# Minibinder design against a DUF3892 domain-containing protein

The target was a DUF3892 domain-containing protein from an unclassified member of the Nitrososphaerota, and the sequence used may represent one domain of it. The site spanned several strands and adjoining loops, including the chain's C-terminal stretch.

Target sequence: MGEKWADYLVSAVEYGPGRRIERVMQHEDTGGELGEGTVIDRSTLASNISRGVRYATVFDASSKWRLGEAIRCHRVGSGNAIRTDENRAEYDHLGMLPELK

Starting 65-residue binder: NSNYEALDRLAESAARMLHLDGFESDDIEEIKVVQKENGMSNFEESDLDYVARVALEHLQRLRAQ

Here is the predicted structure of the unmutated complex.
Amino acid sequence: MGEKWADYLVSAVEYGPGRRIERVMQHEDTGGELGEGTVIDRSTLASNISRGVRYATVFDASSKWRLGEAIRCHRVGSGNAIRTDENRAEYDHLGMLPELK
Amino acid sequence: NSNYEALDRLAESAARMLHLDGFESDDIEEIKVVQKENGMSNFEESDLDYVARVALEHLQRLRAQ
Repeated sequence: MGEKWADYLVSAVEYGPGRRIERVMQHEDTGGELGEGTVIDRSTLASNISRGVRYATVFDASSKWRLGEAIRCHRVGSGNAIRTDENRAEYDHLGMLPELK
Repeated sequence: NSNYEALDRLAESAARMLHLDGFESDDIEEIKVVQKENGMSNFEESDLDYVARVALEHLQRLRAQ
């Protein structure tokens, strides 16, 4: 029986001006090995999180994928920050994910 | 060697993040603490050590420019 971590797992991120997320690579979390990913933009990611879709970071390490941290949308002033649970940044921050290429 | 390729990419990402965040230490153990606080808490210790060491090399180059 596979263990599901989230609904989607994010493996890479592209930041634009001001460290704002532009795009991420997401994968469906099937509880097994990661399949082919899909690139989505920031507005889609934020909308999915606000609708209750569960997201977490995932890292490729030593020929296997390792769970990172849950991703949350946090209100900052009149906007929001998309960030992992463990940091307190007031800007977009998905930790040490590789850059999307 | 695909194992080291993935860790090398991660080390480059870690170095950029540390540099942008203003991290000024050269201490491998401090880098590993930051790695764990930034999503790498589930990594094997040997992988954390490798990533930290390679990241420090990149970070020193970034600081020198």

All structures were modeled, so every binding effect here is a prediction, not a measurement. Each trial changed the best binder so far, called the parent.

## Helix 1

Trial 1 changed methionine 17 to glutamine in helix 1, giving a better predicted binder than the starting design. The start had no reliable placement on the target, whereas Gln17 hydrogen-bonded to the target's Arg19. That bond may have helped settle the pose, and the variant became the parent.

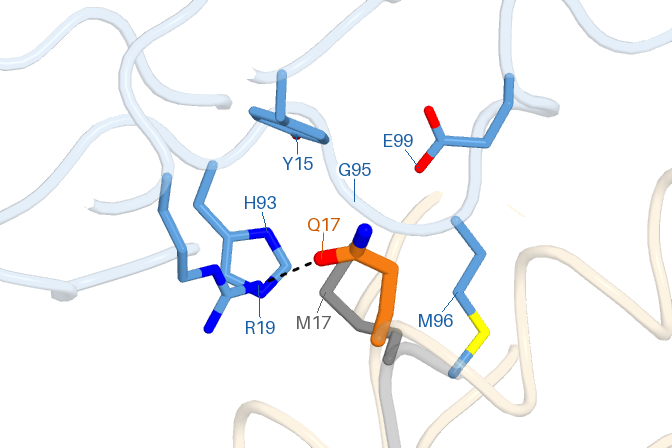
Methionine 17 to glutamine near target Arg19 and His93, with the old side chain gray, the new one orange and target residues blue. Only one of the repeated predictions is pictured each time, with dashes for its possible hydrogen bonds; the text goes by what most predictions agree on, which may be fewer bonds.

Trial 2, alanine 6 to valine, was predicted to reduce affinity. Ala6 had rested against the target's Asp60, and with valine the complex could not be modeled with confidence. Valine's branch close to the backbone may have suited this helical position poorly.

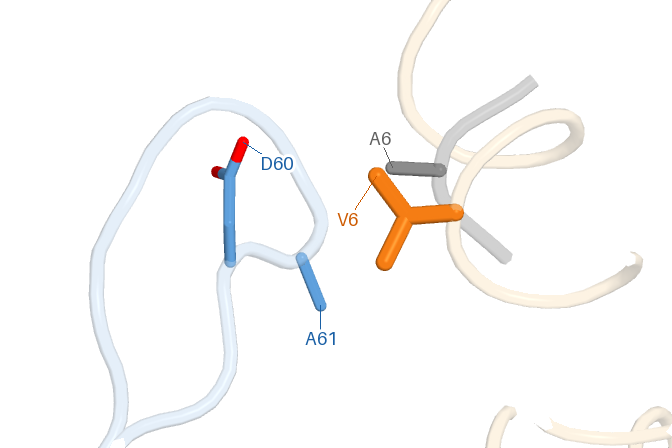
Alanine 6 to valine beside target Asp60 and Ala61.

With leucine 10 changed to alanine in trial 3, predicted binding was far weaker. Leu10 had packed against the target's Phe59, and the variant had no dependable pose. A methyl group was probably too short to cover the aromatic ring.

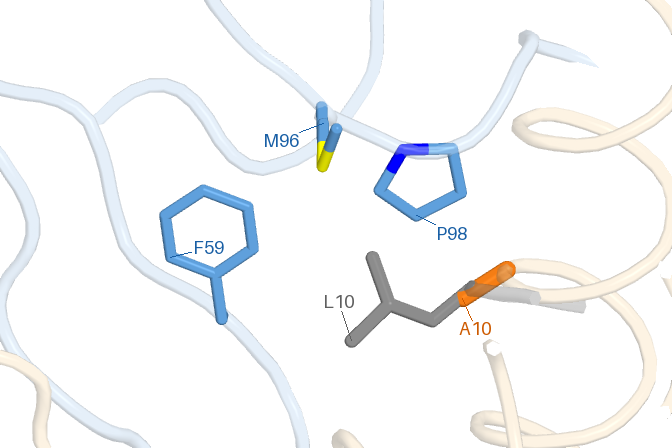
Leucine 10 to alanine, laid onto the parent's pose, with target Phe59, Met96 and Pro98.

## Helix 1 and the loop after helix 2

Trial 4 paired alanine 14 to isoleucine with methionine 40 to isoleucine, and computed binding fell sharply. Ala14 in helix 1 had touched the target's Met96, while Met40 in the loop had touched both Phe59 and Met96. No clear pose remained. Either branched side chain could have distorted this hydrophobic packing.

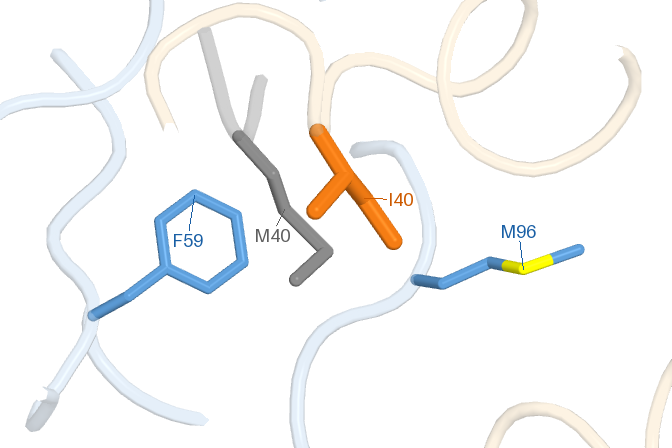
Methionine 40 to isoleucine beside target Phe59 and Met96.

In trial 5, leucine 10 to arginine was predicted to bind more loosely. The packing on the target's Phe59 gave way to an uncertain pose. The loss was smaller than with alanine, perhaps because arginine's long stem retained some nonpolar surface despite its charged tip.

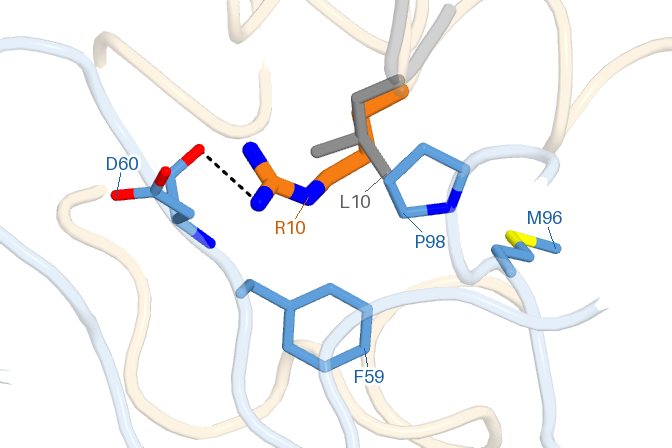
Leucine 10 to arginine near target Phe59, Met96 and Pro98.

Trial 6, serine 13 to isoleucine in helix 1, gave a much worse predicted binder. Ser13 had hydrogen-bonded to the backbone of the target's Leu97 and packed on Pro98. The variant could not be placed reliably, suggesting little room so near the target's main chain.

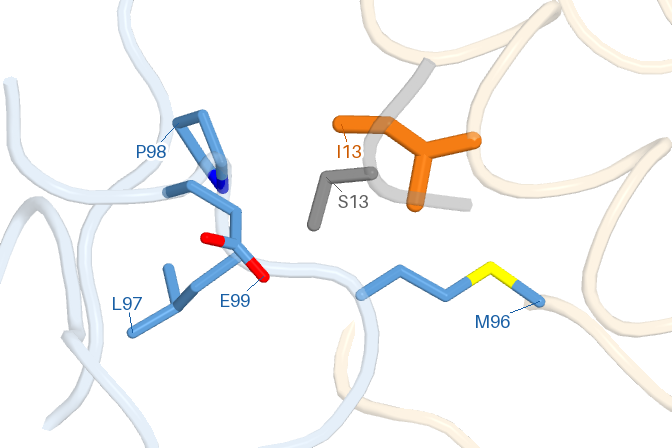
Serine 13 to isoleucine beside target Leu97 and Pro98.

Trial 7 combined asparagine 42 to isoleucine with glutamate 44 to phenylalanine, which greatly reduced predicted affinity. In the loop, Asn42 had bonded through its backbone to the target's Arg66 and had also hydrogen-bonded to the backbone of Leu67. Glu44 had formed a salt bridge with Arg66. The pose became uncertain, plausibly because hydrocarbon side chains could not replace these polar links.

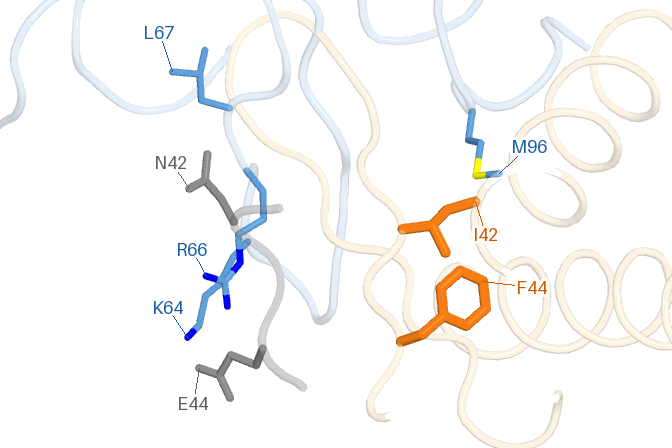
Asparagine 42 to isoleucine and glutamate 44 to phenylalanine, laid onto the parent's pose, with target Arg66 and Leu67.

With serine 13 to histidine and glycine 39 to arginine in trial 8, modeled binding was much weaker and no pose was convincing. Ser13 had met the target's Leu97 and Pro98, while Gly39 in the loop had only grazed Phe59, Leu67, Gly68 and Glu69. Both changes added bulk, and either could have caused crowding.

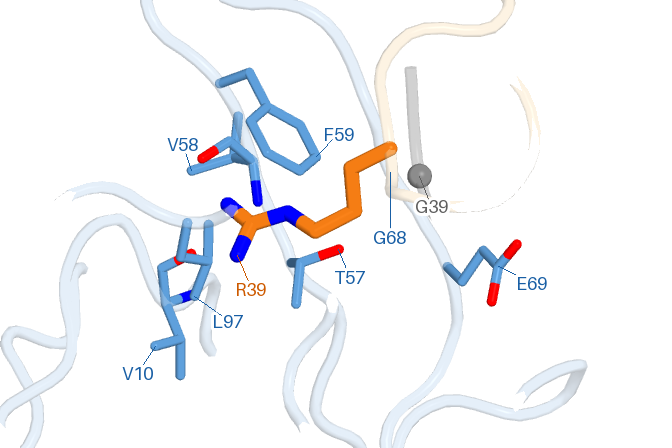
Glycine 39 to arginine, laid onto the parent's pose, near target Phe59, Gly68 and Glu69.

## The two helices and Gly39

Trial 9 made arginine 9 to phenylalanine and asparagine 38 to threonine, and predicted binding dropped steeply, leaving no trustworthy pose. Arg9 had sat near the like charge of the target's Lys101. Asn38 in helix 2 had hydrogen-bonded to the target's Asn87, packed on Gly95 and Met96, and paired backbones with Met96. Disturbing that network may have outweighed any relief of repulsion, though the changes were not separated.

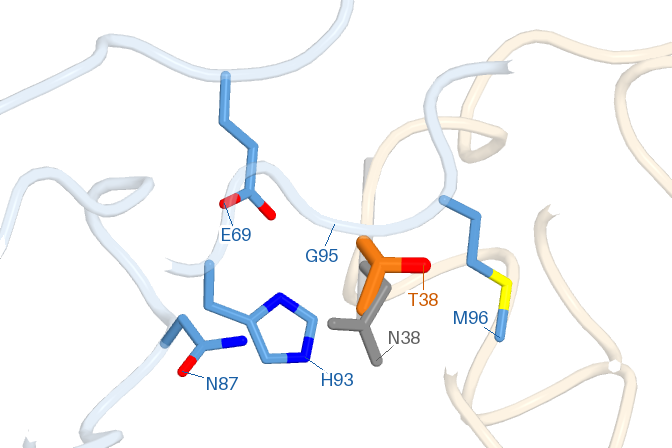
Asparagine 38 to threonine, laid onto the parent's pose, with target Asn87, Gly95 and Met96.

In trial 10, glycine 39 to serine was expected to bind far more loosely, and the model found no firm placement. Glycine's faint contacts with the target did not explain so large a loss. The loop may have needed a backbone shape favored by glycine, or lacked space for any side chain.

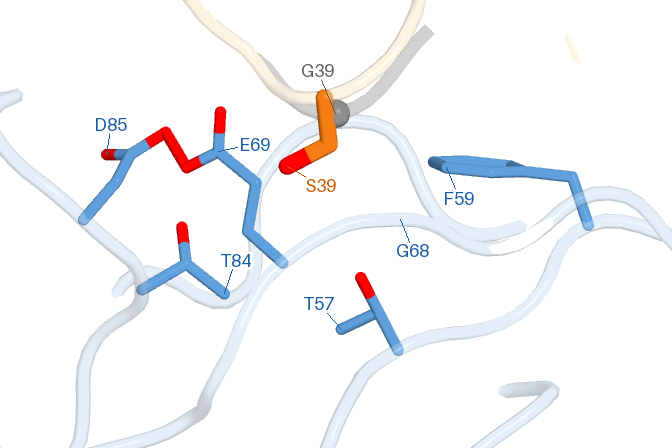
Glycine 39 to serine near target Phe59, Gly68 and Glu69.

Trial 11 changed leucine 7 to alanine, leucine 10 to glutamine and leucine 20 to glutamate, giving a worse predicted binder with an unresolved pose. These helix 1 leucines had packed on the target's Ala61, Phe59 and Arg19, respectively. Lost nonpolar surface was a likely cause, but no single change could be blamed.

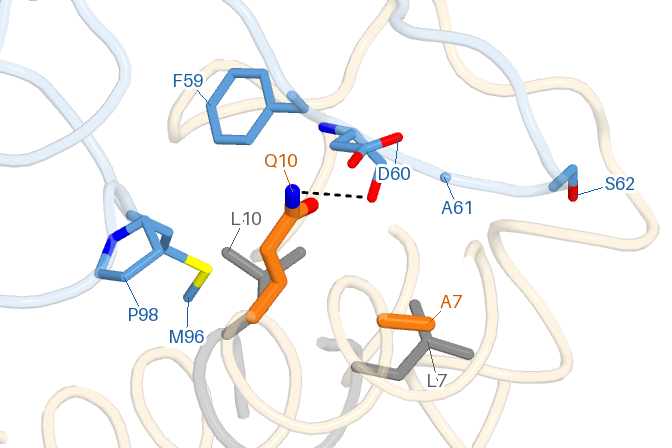
Leucine 10 to glutamine and leucine 7 to alanine near target Phe59 and Ala61.

Trial 12, serine 13 to aspartate, strongly reduced predicted affinity. Serine's contacts with the target's Leu97 and Pro98 were replaced by an unreliable pose. Like isoleucine and histidine, aspartate may have been too large, and its charge would be costly to bury.

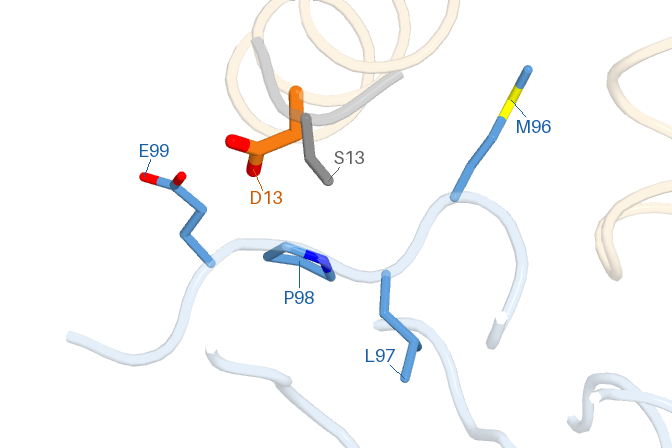
Serine 13 to aspartate beside target Leu97, Pro98 and Glu99.

With alanine 6 to proline, serine 13 to alanine and valine 34 to arginine in trial 13, predicted binding was stronger, and this variant became the parent. Pro6 kept the packing on the target's Asp60, and Arg34 in helix 2 brushed Met96 as valine had. Ala13 gave up serine's hydrogen bond and lightly touched the target's Met96, Leu97 and Pro98, suggesting that small size mattered more than the hydroxyl.

Elsewhere, the binder's Arg9 and Leu10 gained packing on the target's Pro98, and Arg9 no longer sat close to Lys101. The binder's Gln17 switched its hydrogen bond from the target's Arg19 to His93, while Asp21 lost one to the target's Tyr91. Helix 1 may have reseated, but no one change could be credited.

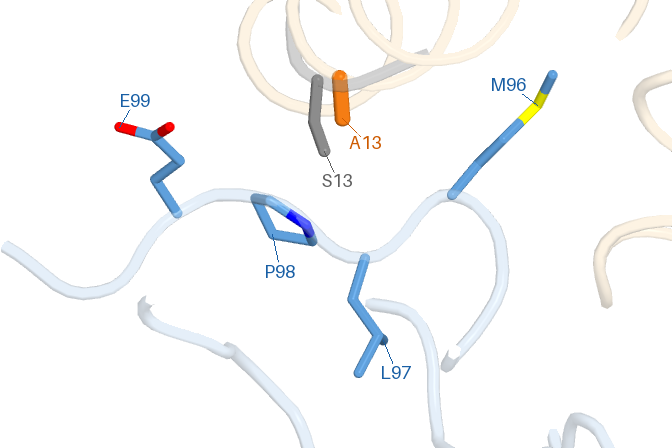
Serine 13 to alanine beside target Met96, Leu97 and Pro98.

## Around the target's Met96 and Arg66

Trial 14 made glutamate 37 to arginine and asparagine 38 to arginine, and computed binding decreased greatly, with no secure pose. Glu37 had only skimmed the target's Glu69 and Glu86, whereas Asn38 had packed on Gly95 and Met96 and paired backbones with Met96. Any attraction to the target's glutamates was apparently insufficient, perhaps because Arg38 disrupted that close fit.

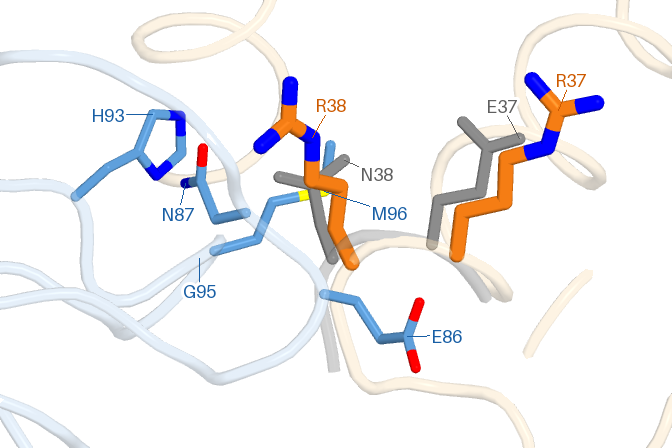
Asparagine 38 to arginine and glutamate 37 to arginine near target Glu86, Gly95 and Met96.

In trial 15, asparagine 42 to isoleucine alone was predicted to bind much more loosely. The hydrogen bonds to the target's Arg66 and Leu67 gave way to a doubtful pose. Isoleucine has no side-chain amide and may also have reshaped the loop, so this change could have accounted for trial 7 by itself.

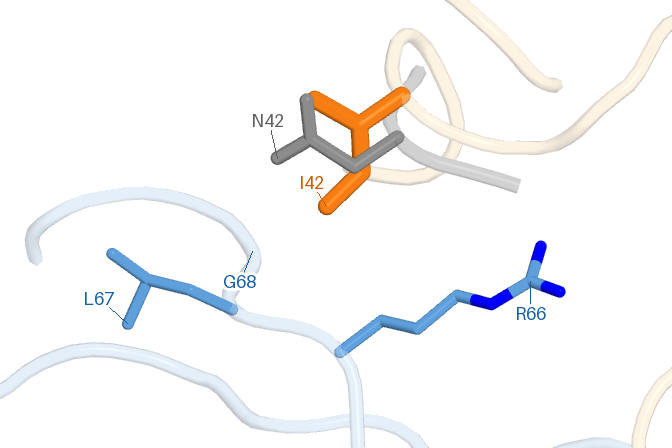
Asparagine 42 to isoleucine beside target Arg66, Leu67 and Gly68.

Trial 16 combined serine 2 to proline with glutamine 17 to methionine, giving a better predicted binder that became the parent. Position 2 made no lasting target contact either way. Gln17 had touched and hydrogen-bonded to the target's His93, whereas Met17 packed on Tyr15, His93 and Met96, and the binder's Asp21 gained a hydrogen bond to His93. Broader packing may have helped, though Pro2 could have contributed. Since this reversed trial 1, the preference at position 17 probably depended on its surroundings.

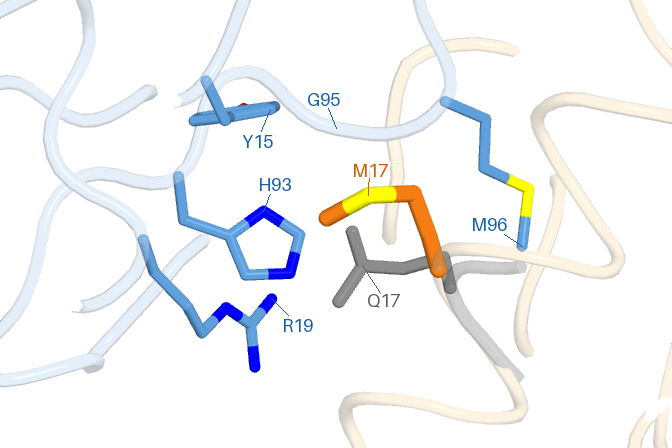
Glutamine 17 to methionine among target Tyr15, His93 and Met96.

Trial 17, methionine 40 to leucine, enhanced predicted affinity and was kept. Leu40 still packed on the target's Phe59 but lost methionine's contact with Met96, so the contacts did not explain the gain. Leucine may have been a less flexible fit that avoided isoleucine's branch near the backbone.

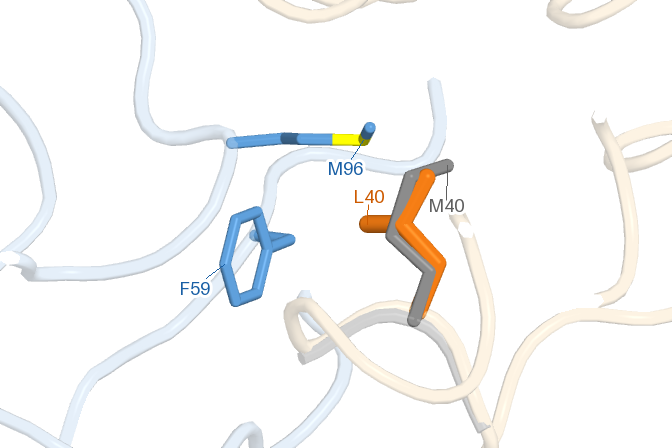
Methionine 40 to leucine beside target Phe59 and Met96.

## The interface as a whole

The best design came from trial 17 and differed from the start by Pro2, Pro6, Ala13, Arg34 and Leu40. It had a confidently modeled interface and far better predicted binding than the start.

Final sequence: NPNYEPLDRLAEAAARMLHLDGFESDDIEEIKVRQKENGLSNFEESDLDYVARVALEHLQRLRAQ

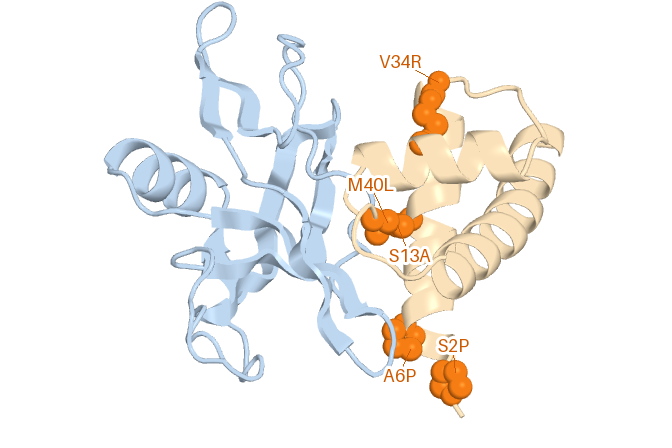
The final complex, with the target pale blue, the binder pale orange and side chains that differ from the start as orange spheres.

The predictions favored nonpolar cover for the target's Phe59, Met96 and Pro98. The binder's Leu10, Leu40 and Phe43 covered Phe59, and Leu10 also reached Pro98. Its Ala14, Met17 and Leu18 lay against Met96, while Pro6 and Leu7 met the target's Asp60 and Ala61.

Polar binder residues held the edges: Asn38 paired backbones with the target's Met96, Asn42 hydrogen-bonded to Arg66 and Leu67, and Glu44 and Asp21 formed salt bridges with Arg66 and Arg19, respectively. Of these, only Asn42 was tested alone.

For the binder, the predictions favored a small, uncharged residue at 13, glycine at 39, leucine at 10 and 40, and asparagine at 42 and probably 38. They argued against bulk or charge at 13, shortening or charging Leu10, valine at 6, and trading the loop's polar links for hydrocarbon side chains.